# Reviewing a minibinder against Mini-ribonuclease 3

The binder covered a mostly helical, arginine-rich surface of Mini-ribonuclease 3 from Oribacterium sp. oral taxon 078, where positive charges lay among isoleucine, leucine, tyrosine and glycine residues. The 73-residue minibinder met this surface mainly through its second helix.

Target sequence: MEQELREGASLFPEYYERSLGLSKGRDGDCPSLVLAYLGDGLYDLFVRDYVIFHYPGNIKRMNEKKKRLVCASAQSEIMGYLIGRKGLTEREMAVYRRARNHRSESRSKNSTILDYRRATGFEALLGDLYLRREGERLMELVSLGIRHLEGELHEG

Starting binder: MSSGSSAERRREARRKMREAVERFRAAEARYEEVERRIAEGGSPELEEERNALENEMADAKEAYHIYKFIYNQ

All structures were predicted, and every verdict on binding was computed from them rather than measured. Each step made substitutions in the parent sequence, meaning the best binder up to that point.

## 1. Glu48Gln and Met57Ile

In the binder's second helix, Glu48 had no steady partner, while Met57 rested against target Leu114. Predicted affinity fell sharply, and the binder could not be placed reliably. A shorter, beta-branched isoleucine may have fitted Leu114 poorly, though the loss of negative charge could also have mattered.

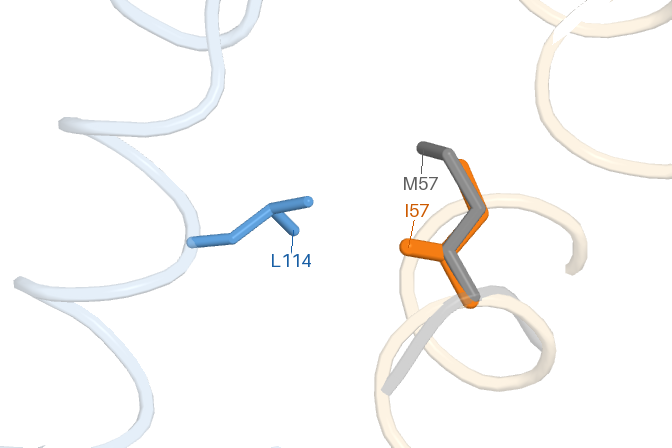
Met57Ile is shown beside target Leu114, with the old side chain gray, the new one orange and the target blue. Dashes in these pictures mark polar contacts in a single prediction; some don't hold up in repeat predictions, and the text doesn't count them.

## 2. Glu47Ala

Binder Glu47, early in the second helix, only grazed target Arg103. The prediction was essentially unchanged, and the parent sequence stayed. Alanine made no lasting contact, suggesting that the glutamate had contributed little.

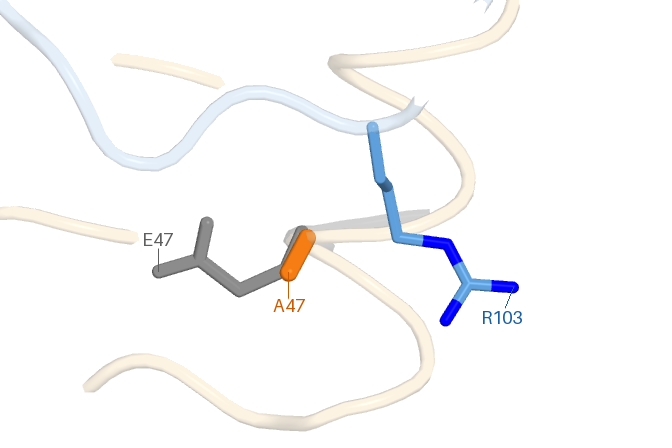
Glu47Ala is shown near target Arg103.

## 3. Glu47Tyr and Arg50Gln

Binder Glu47 lay at the edge of target Arg103, and binder Arg50 sat near the like charge of target Arg107. The pair came out far behind in the prediction, with no dependable binding geometry. Since alanine had been tolerated at 47, tyrosine's bulk or the replacement of Arg50 seemed likelier causes than the missing acid.

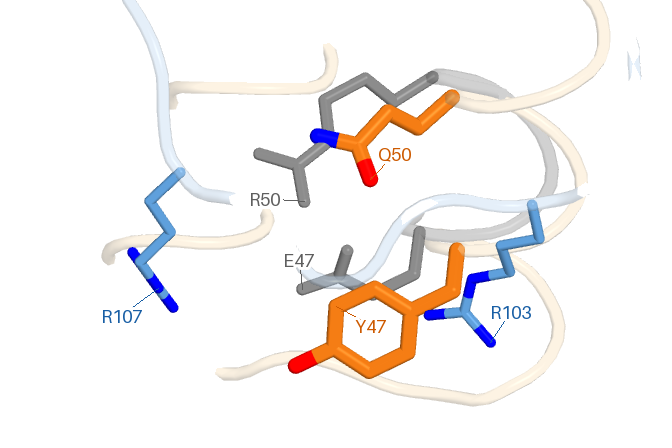
Glu47Tyr and Arg50Gln are shown with target Arg103 and Arg107.

## 4. Tyr31Ser and Gln73Ile

Tyr31, in the binder's first helix, brushed target Ile113, while the binder's terminal Gln73 had no regular partner. Together the substitutions were expected to hurt badly, and the complex became uncertain. Such sparse contacts did not explain the loss, although tyrosine may have supported the binder's own fold.

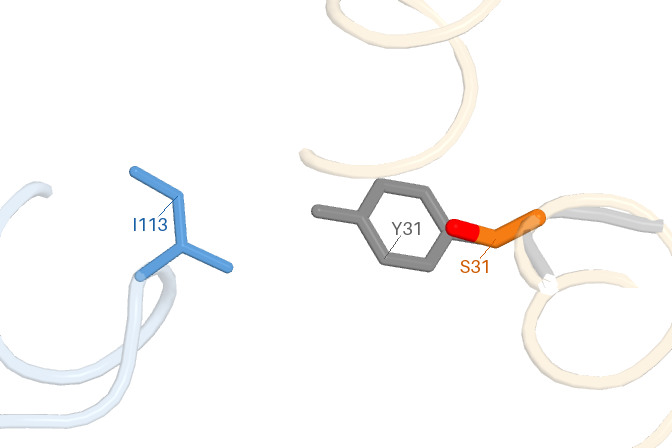
Tyr31Ser is overlaid on the earlier pose near target Ile113.

## 5. Phe69His

Near the end of the second helix, binder Phe69 lay against target Gly84 and Arg85. Predicted affinity dropped steeply, leaving no trustworthy pose. The smaller, more polar histidine probably covered the glycine and the arginine's hydrocarbon stem less well.

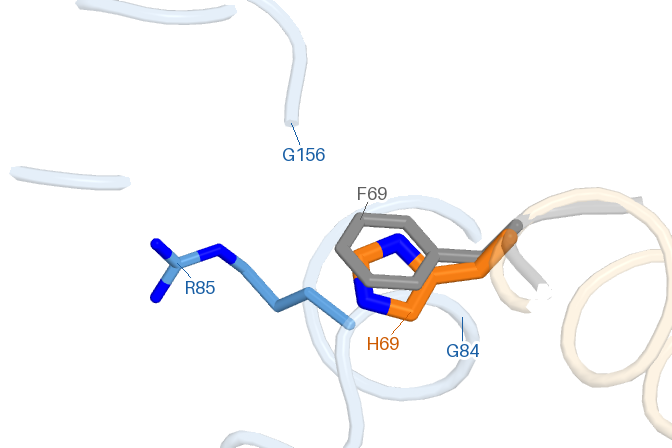
Phe69His is overlaid on the earlier pose by target Gly84 and Arg85.

## 6. Glu62Pro and Ile66Met

Binder Glu62 touched target Ile83, hydrogen-bonded to target Tyr96 and formed salt bridges with target Arg97, Arg100 and Arg118. Binder Ile66 also met that isoleucine. The variant finished far behind in the prediction and had no clear placement. Proline removed the acid and probably distorted the helix, but methionine's share was not isolated.

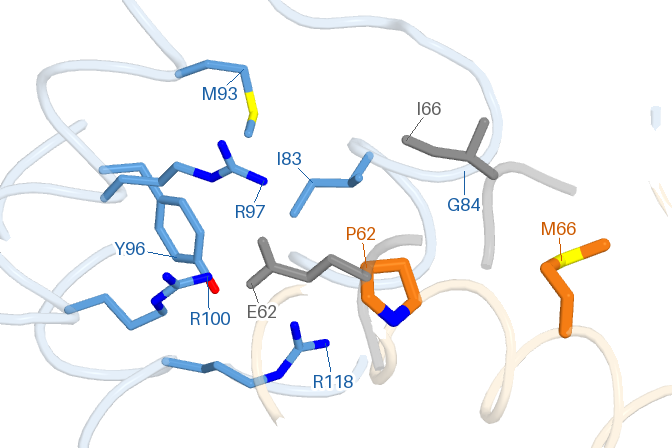
Glu62Pro and Ile66Met are overlaid on the earlier pose among target Ile83, Tyr96, Arg97, Arg100 and Arg118.

## 7. Phe69Trp

This step enlarged the binder's ring over target Gly84 and Arg85. A large fall in predicted affinity followed, so the starting design remained the parent sequence. Tryptophan may have been hard to accommodate in this particular sequence, but there was no reliable structure to confirm that.

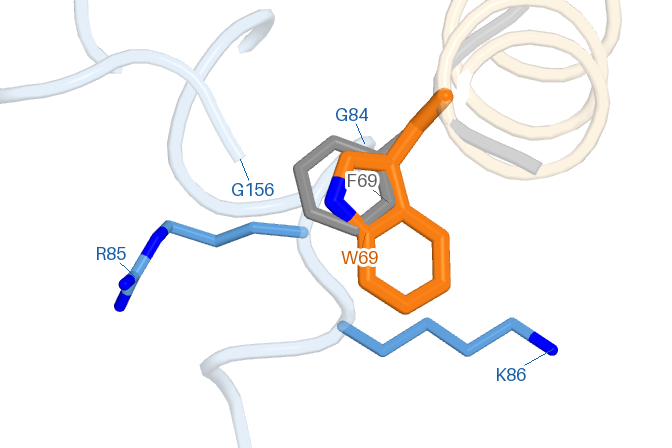
Phe69Trp is overlaid on the earlier pose by target Gly84, Arg85 and Lys86.

## 8. Asn55Ile and Glu62Asp

Binder Asn55 leaned on target Asn101, and binder Glu62 reached target Ile83, Tyr96 and the arginine cluster. Predicted affinity rose, and both substitutions entered the parent sequence.

Ile55 still met target Asn101. Asp62 gave up the salt bridge to target Arg97 but kept its other partners, and binder His65 gained a hydrogen bond to target Arg118. The shorter acid may have let the helix settle better, or isoleucine may have supplied useful nonpolar surface. Neither was tested alone.

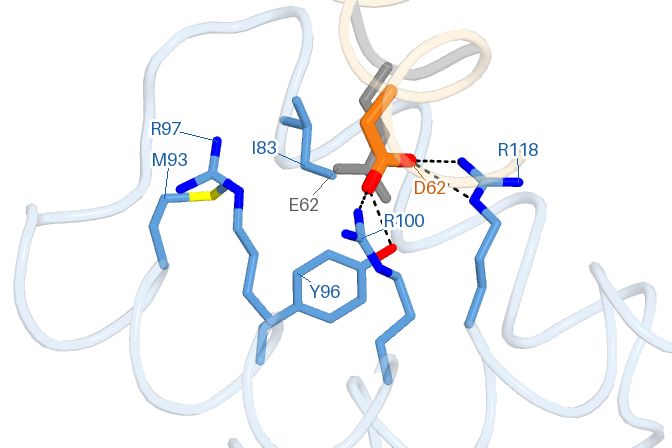
Glu62Asp is shown among target Ile83, Tyr96, Arg97, Arg100 and Arg118.

## 9. Asp62Pro

The binder's new Asp62 engaged target Ile83, Tyr96, Arg100 and Arg118. Proline was expected to hurt severely, and no convincing complex emerged. This time position 62 alone was responsible, plausibly because proline lacks both the charge that paired with the arginines and the backbone hydrogen that a helix needs.

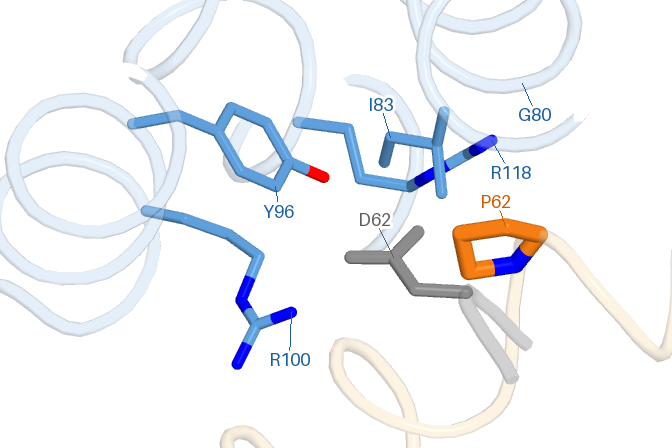
Asp62Pro is overlaid on the earlier pose with target Ile83, Tyr96, Arg100 and Arg118.

## 10. Asn51Lys

Binder Asn51 sat against target Arg103 and hydrogen-bonded to target Arg117. Lysine came out behind in the prediction and was dropped. It bonded to the backbone of Arg103 but lost Arg117, while target Leu114 exchanged binder Met57 for binder Lys61. A longer, positive side chain among arginines may have shifted the helix unfavorably.

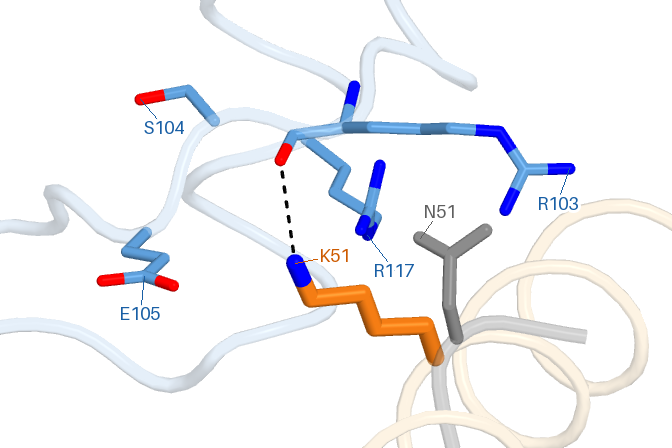
Asn51Lys is shown with target Arg103 and Arg117.

## 11. Asp59Val and Phe69His

Binder Asp59 formed a salt bridge with target Arg100, and binder Phe69 covered target Gly84 and Arg85. Predicted affinity fell a long way, and the binder's position was unresolved. Histidine had already been damaging alone in the starting design, so any added cost of losing the salt bridge remained unknown.

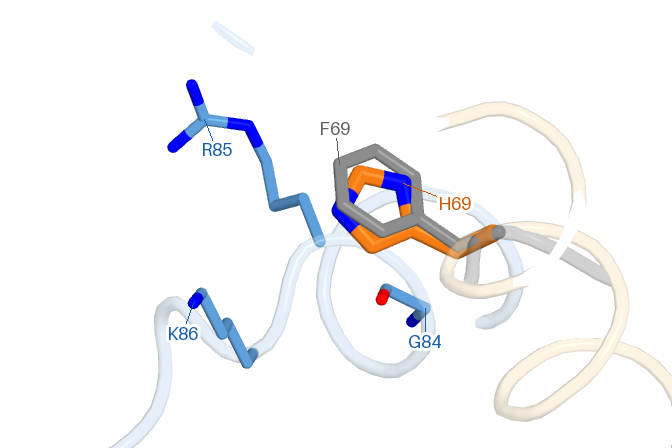
Phe69His is overlaid on the earlier pose near target Gly84, Arg85 and Lys86.

## 12. Asn51Glu and Asp59Trp

Binder Asn51 contacted target Arg103 and Arg117, while binder Asp59 paired with target Arg100. The prediction put this variant far behind, without a credible docking arrangement. Trading a salt bridge for a bulky ring may have been costly, but the glutamate could also have disturbed the hydrogen bond to Arg117.

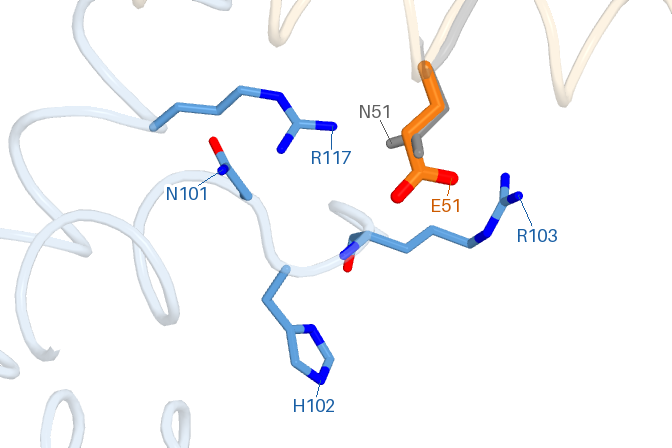
Asn51Glu is overlaid on the earlier pose with target Asn101, Arg103 and Arg117.

## 13. Ala58Leu

Midway along the second helix, binder Ala58 touched only target Arg100. Leucine came out ahead in the prediction and was carried into the parent sequence. It kept that contact and also reached target Leu114, Arg117 and Arg118. It probably filled space that alanine had left open, since arginine stems can line a nonpolar pocket while their charged tips pair elsewhere.

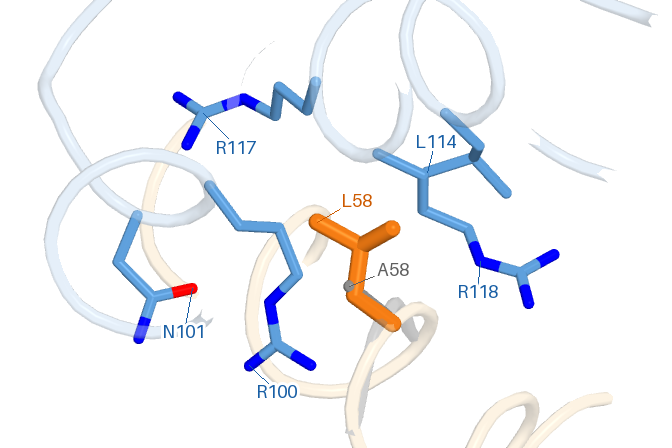
Ala58Leu is shown among target Arg100, Leu114, Arg117 and Arg118.

## 14. His65Asp

Binder His65 lay over target Gly80 and hydrogen-bonded to target Arg118. Predicted affinity held about level, and histidine was retained. Aspartate kept the glycine contact and formed a salt bridge with Arg118, apparently exchanging one polar interaction for another of similar worth.

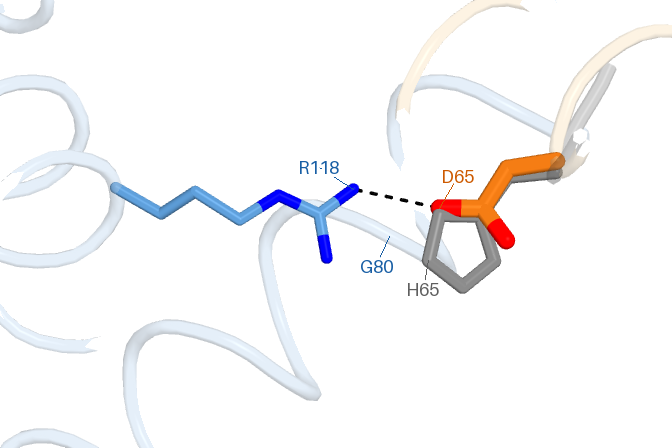
His65Asp is shown with target Gly80 and Arg118.

## 15. Pro44Glu

At the start of the second helix, binder Pro44 made no consistent target contact. Glutamate was expected neither to help nor to hurt, and was not kept. Both it and binder Glu47 formed salt bridges with target Arg103. Such peripheral pairs may have gained little because water competed for the charges.

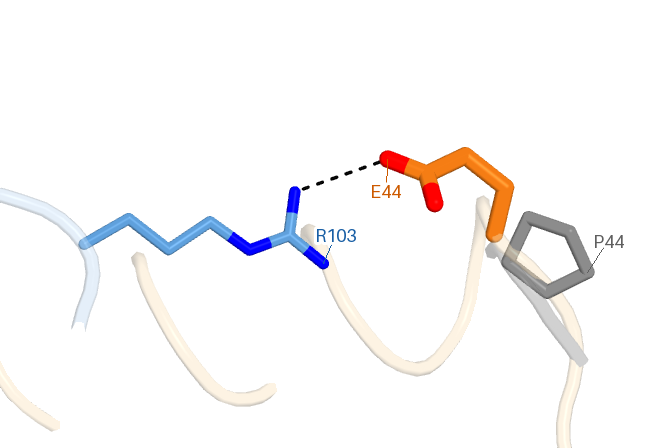
Pro44Glu is shown beside target Arg103.

## 16. Lys61Ile

Binder Lys61 pressed against target Arg118 despite their shared positive charge. The substitution roughly tied with the parent sequence in the prediction, so lysine stayed. Isoleucine removed the repulsion and touched target Leu114 as well as Arg118, but binder His65 lost its hydrogen bond to that arginine. These effects may have cancelled.

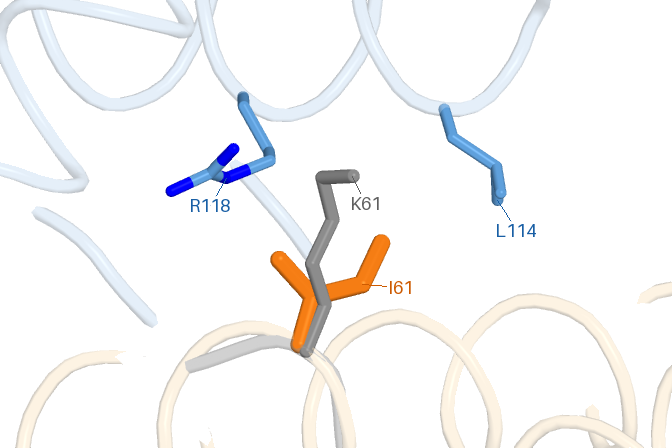
Lys61Ile is shown with target Leu114 and Arg118.

## 17. Phe69Tyr

Here the binder's ring over target Gly84 and Arg85 acquired a hydroxyl. Predicted affinity barely moved, and the parent sequence stood. Tyrosine kept both contacts, which suggested that the shared six-membered ring did the work.

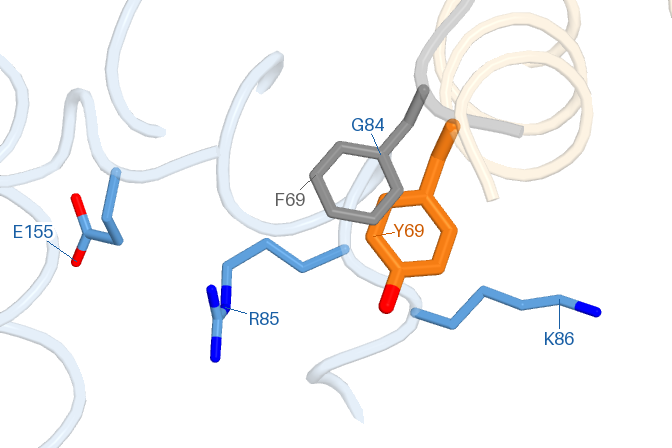
Phe69Tyr is shown with target Gly84, Arg85, Lys86 and Glu155.

## 18. Pro44Glu and Phe69Trp

Binder Pro44 lacked a steady partner, and binder Phe69 still rested on target Gly84 and Arg85. The pair came out about even in the prediction and was not adopted. Glu44 again paired with target Arg103, and Trp69 kept the ring's contacts. Tryptophan's penalty in step 7 therefore appeared to depend on context, with either the accumulated substitutions or Glu44 making it tolerable here.

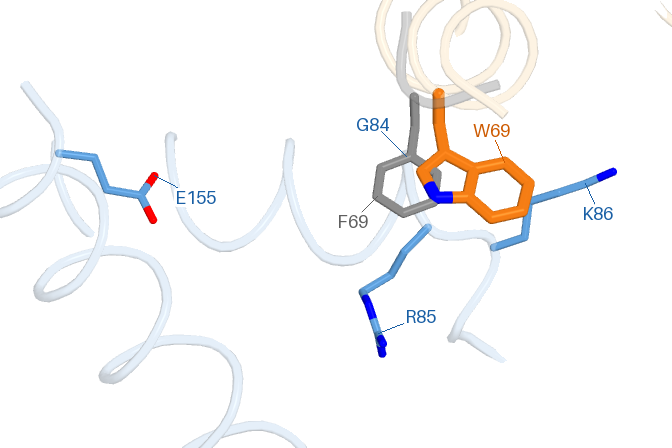
Phe69Trp is shown with target Gly84, Arg85, Lys86 and Glu155.

## The resulting design

The best design came from step 13 and carried Asn55Ile, Ala58Leu and Glu62Asp. It came out far ahead of the start in the prediction, with a confidently modelled interface.

Final binder: MSSGSSAERRREARRKMREAVERFRAAEARYEEVERRIAEGGSPELEEERNALEIEMLDAKDAYHIYKFIYNQ

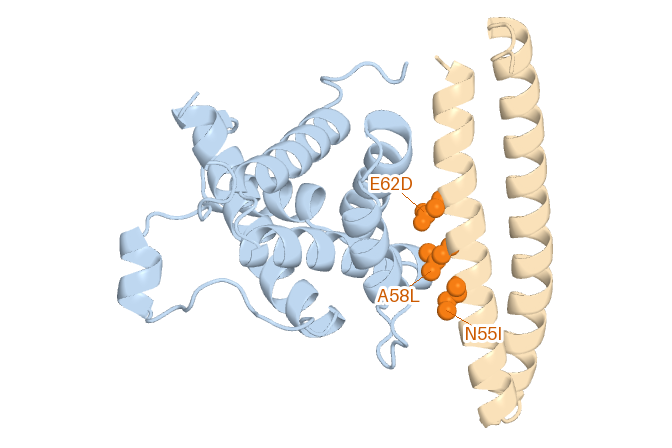
The final complex is shown with the target pale blue, the binder pale orange and the side chains that differ from the start as orange spheres.

## What the predictions favored

The predictions favored an unbroken helix that met both the charged tips and the nonpolar stems of the target's arginines. At its center, binder Leu58 fitted among target Arg100, Leu114, Arg117 and Arg118, while an acid at binder position 62 engaged target Tyr96, Arg100 and Arg118. Aspartate was preferred there when it came with binder Ile55.

Around this core, binder position 51 favored asparagine over lysine, and position 65 accepted histidine or aspartate as a partner for target Arg118. Binder position 69 suited phenylalanine or tyrosine, with tryptophan tolerated only in a later sequence. Binder Met57, Asp59 and Ile66 looked worth preserving, although they were changed only in paired substitutions.

The predictions argued against proline at binder position 62, histidine at 69 and lysine at 51. Extra salt bridges at the rim left predicted affinity level, whereas a larger nonpolar side chain at the central position 58 raised it.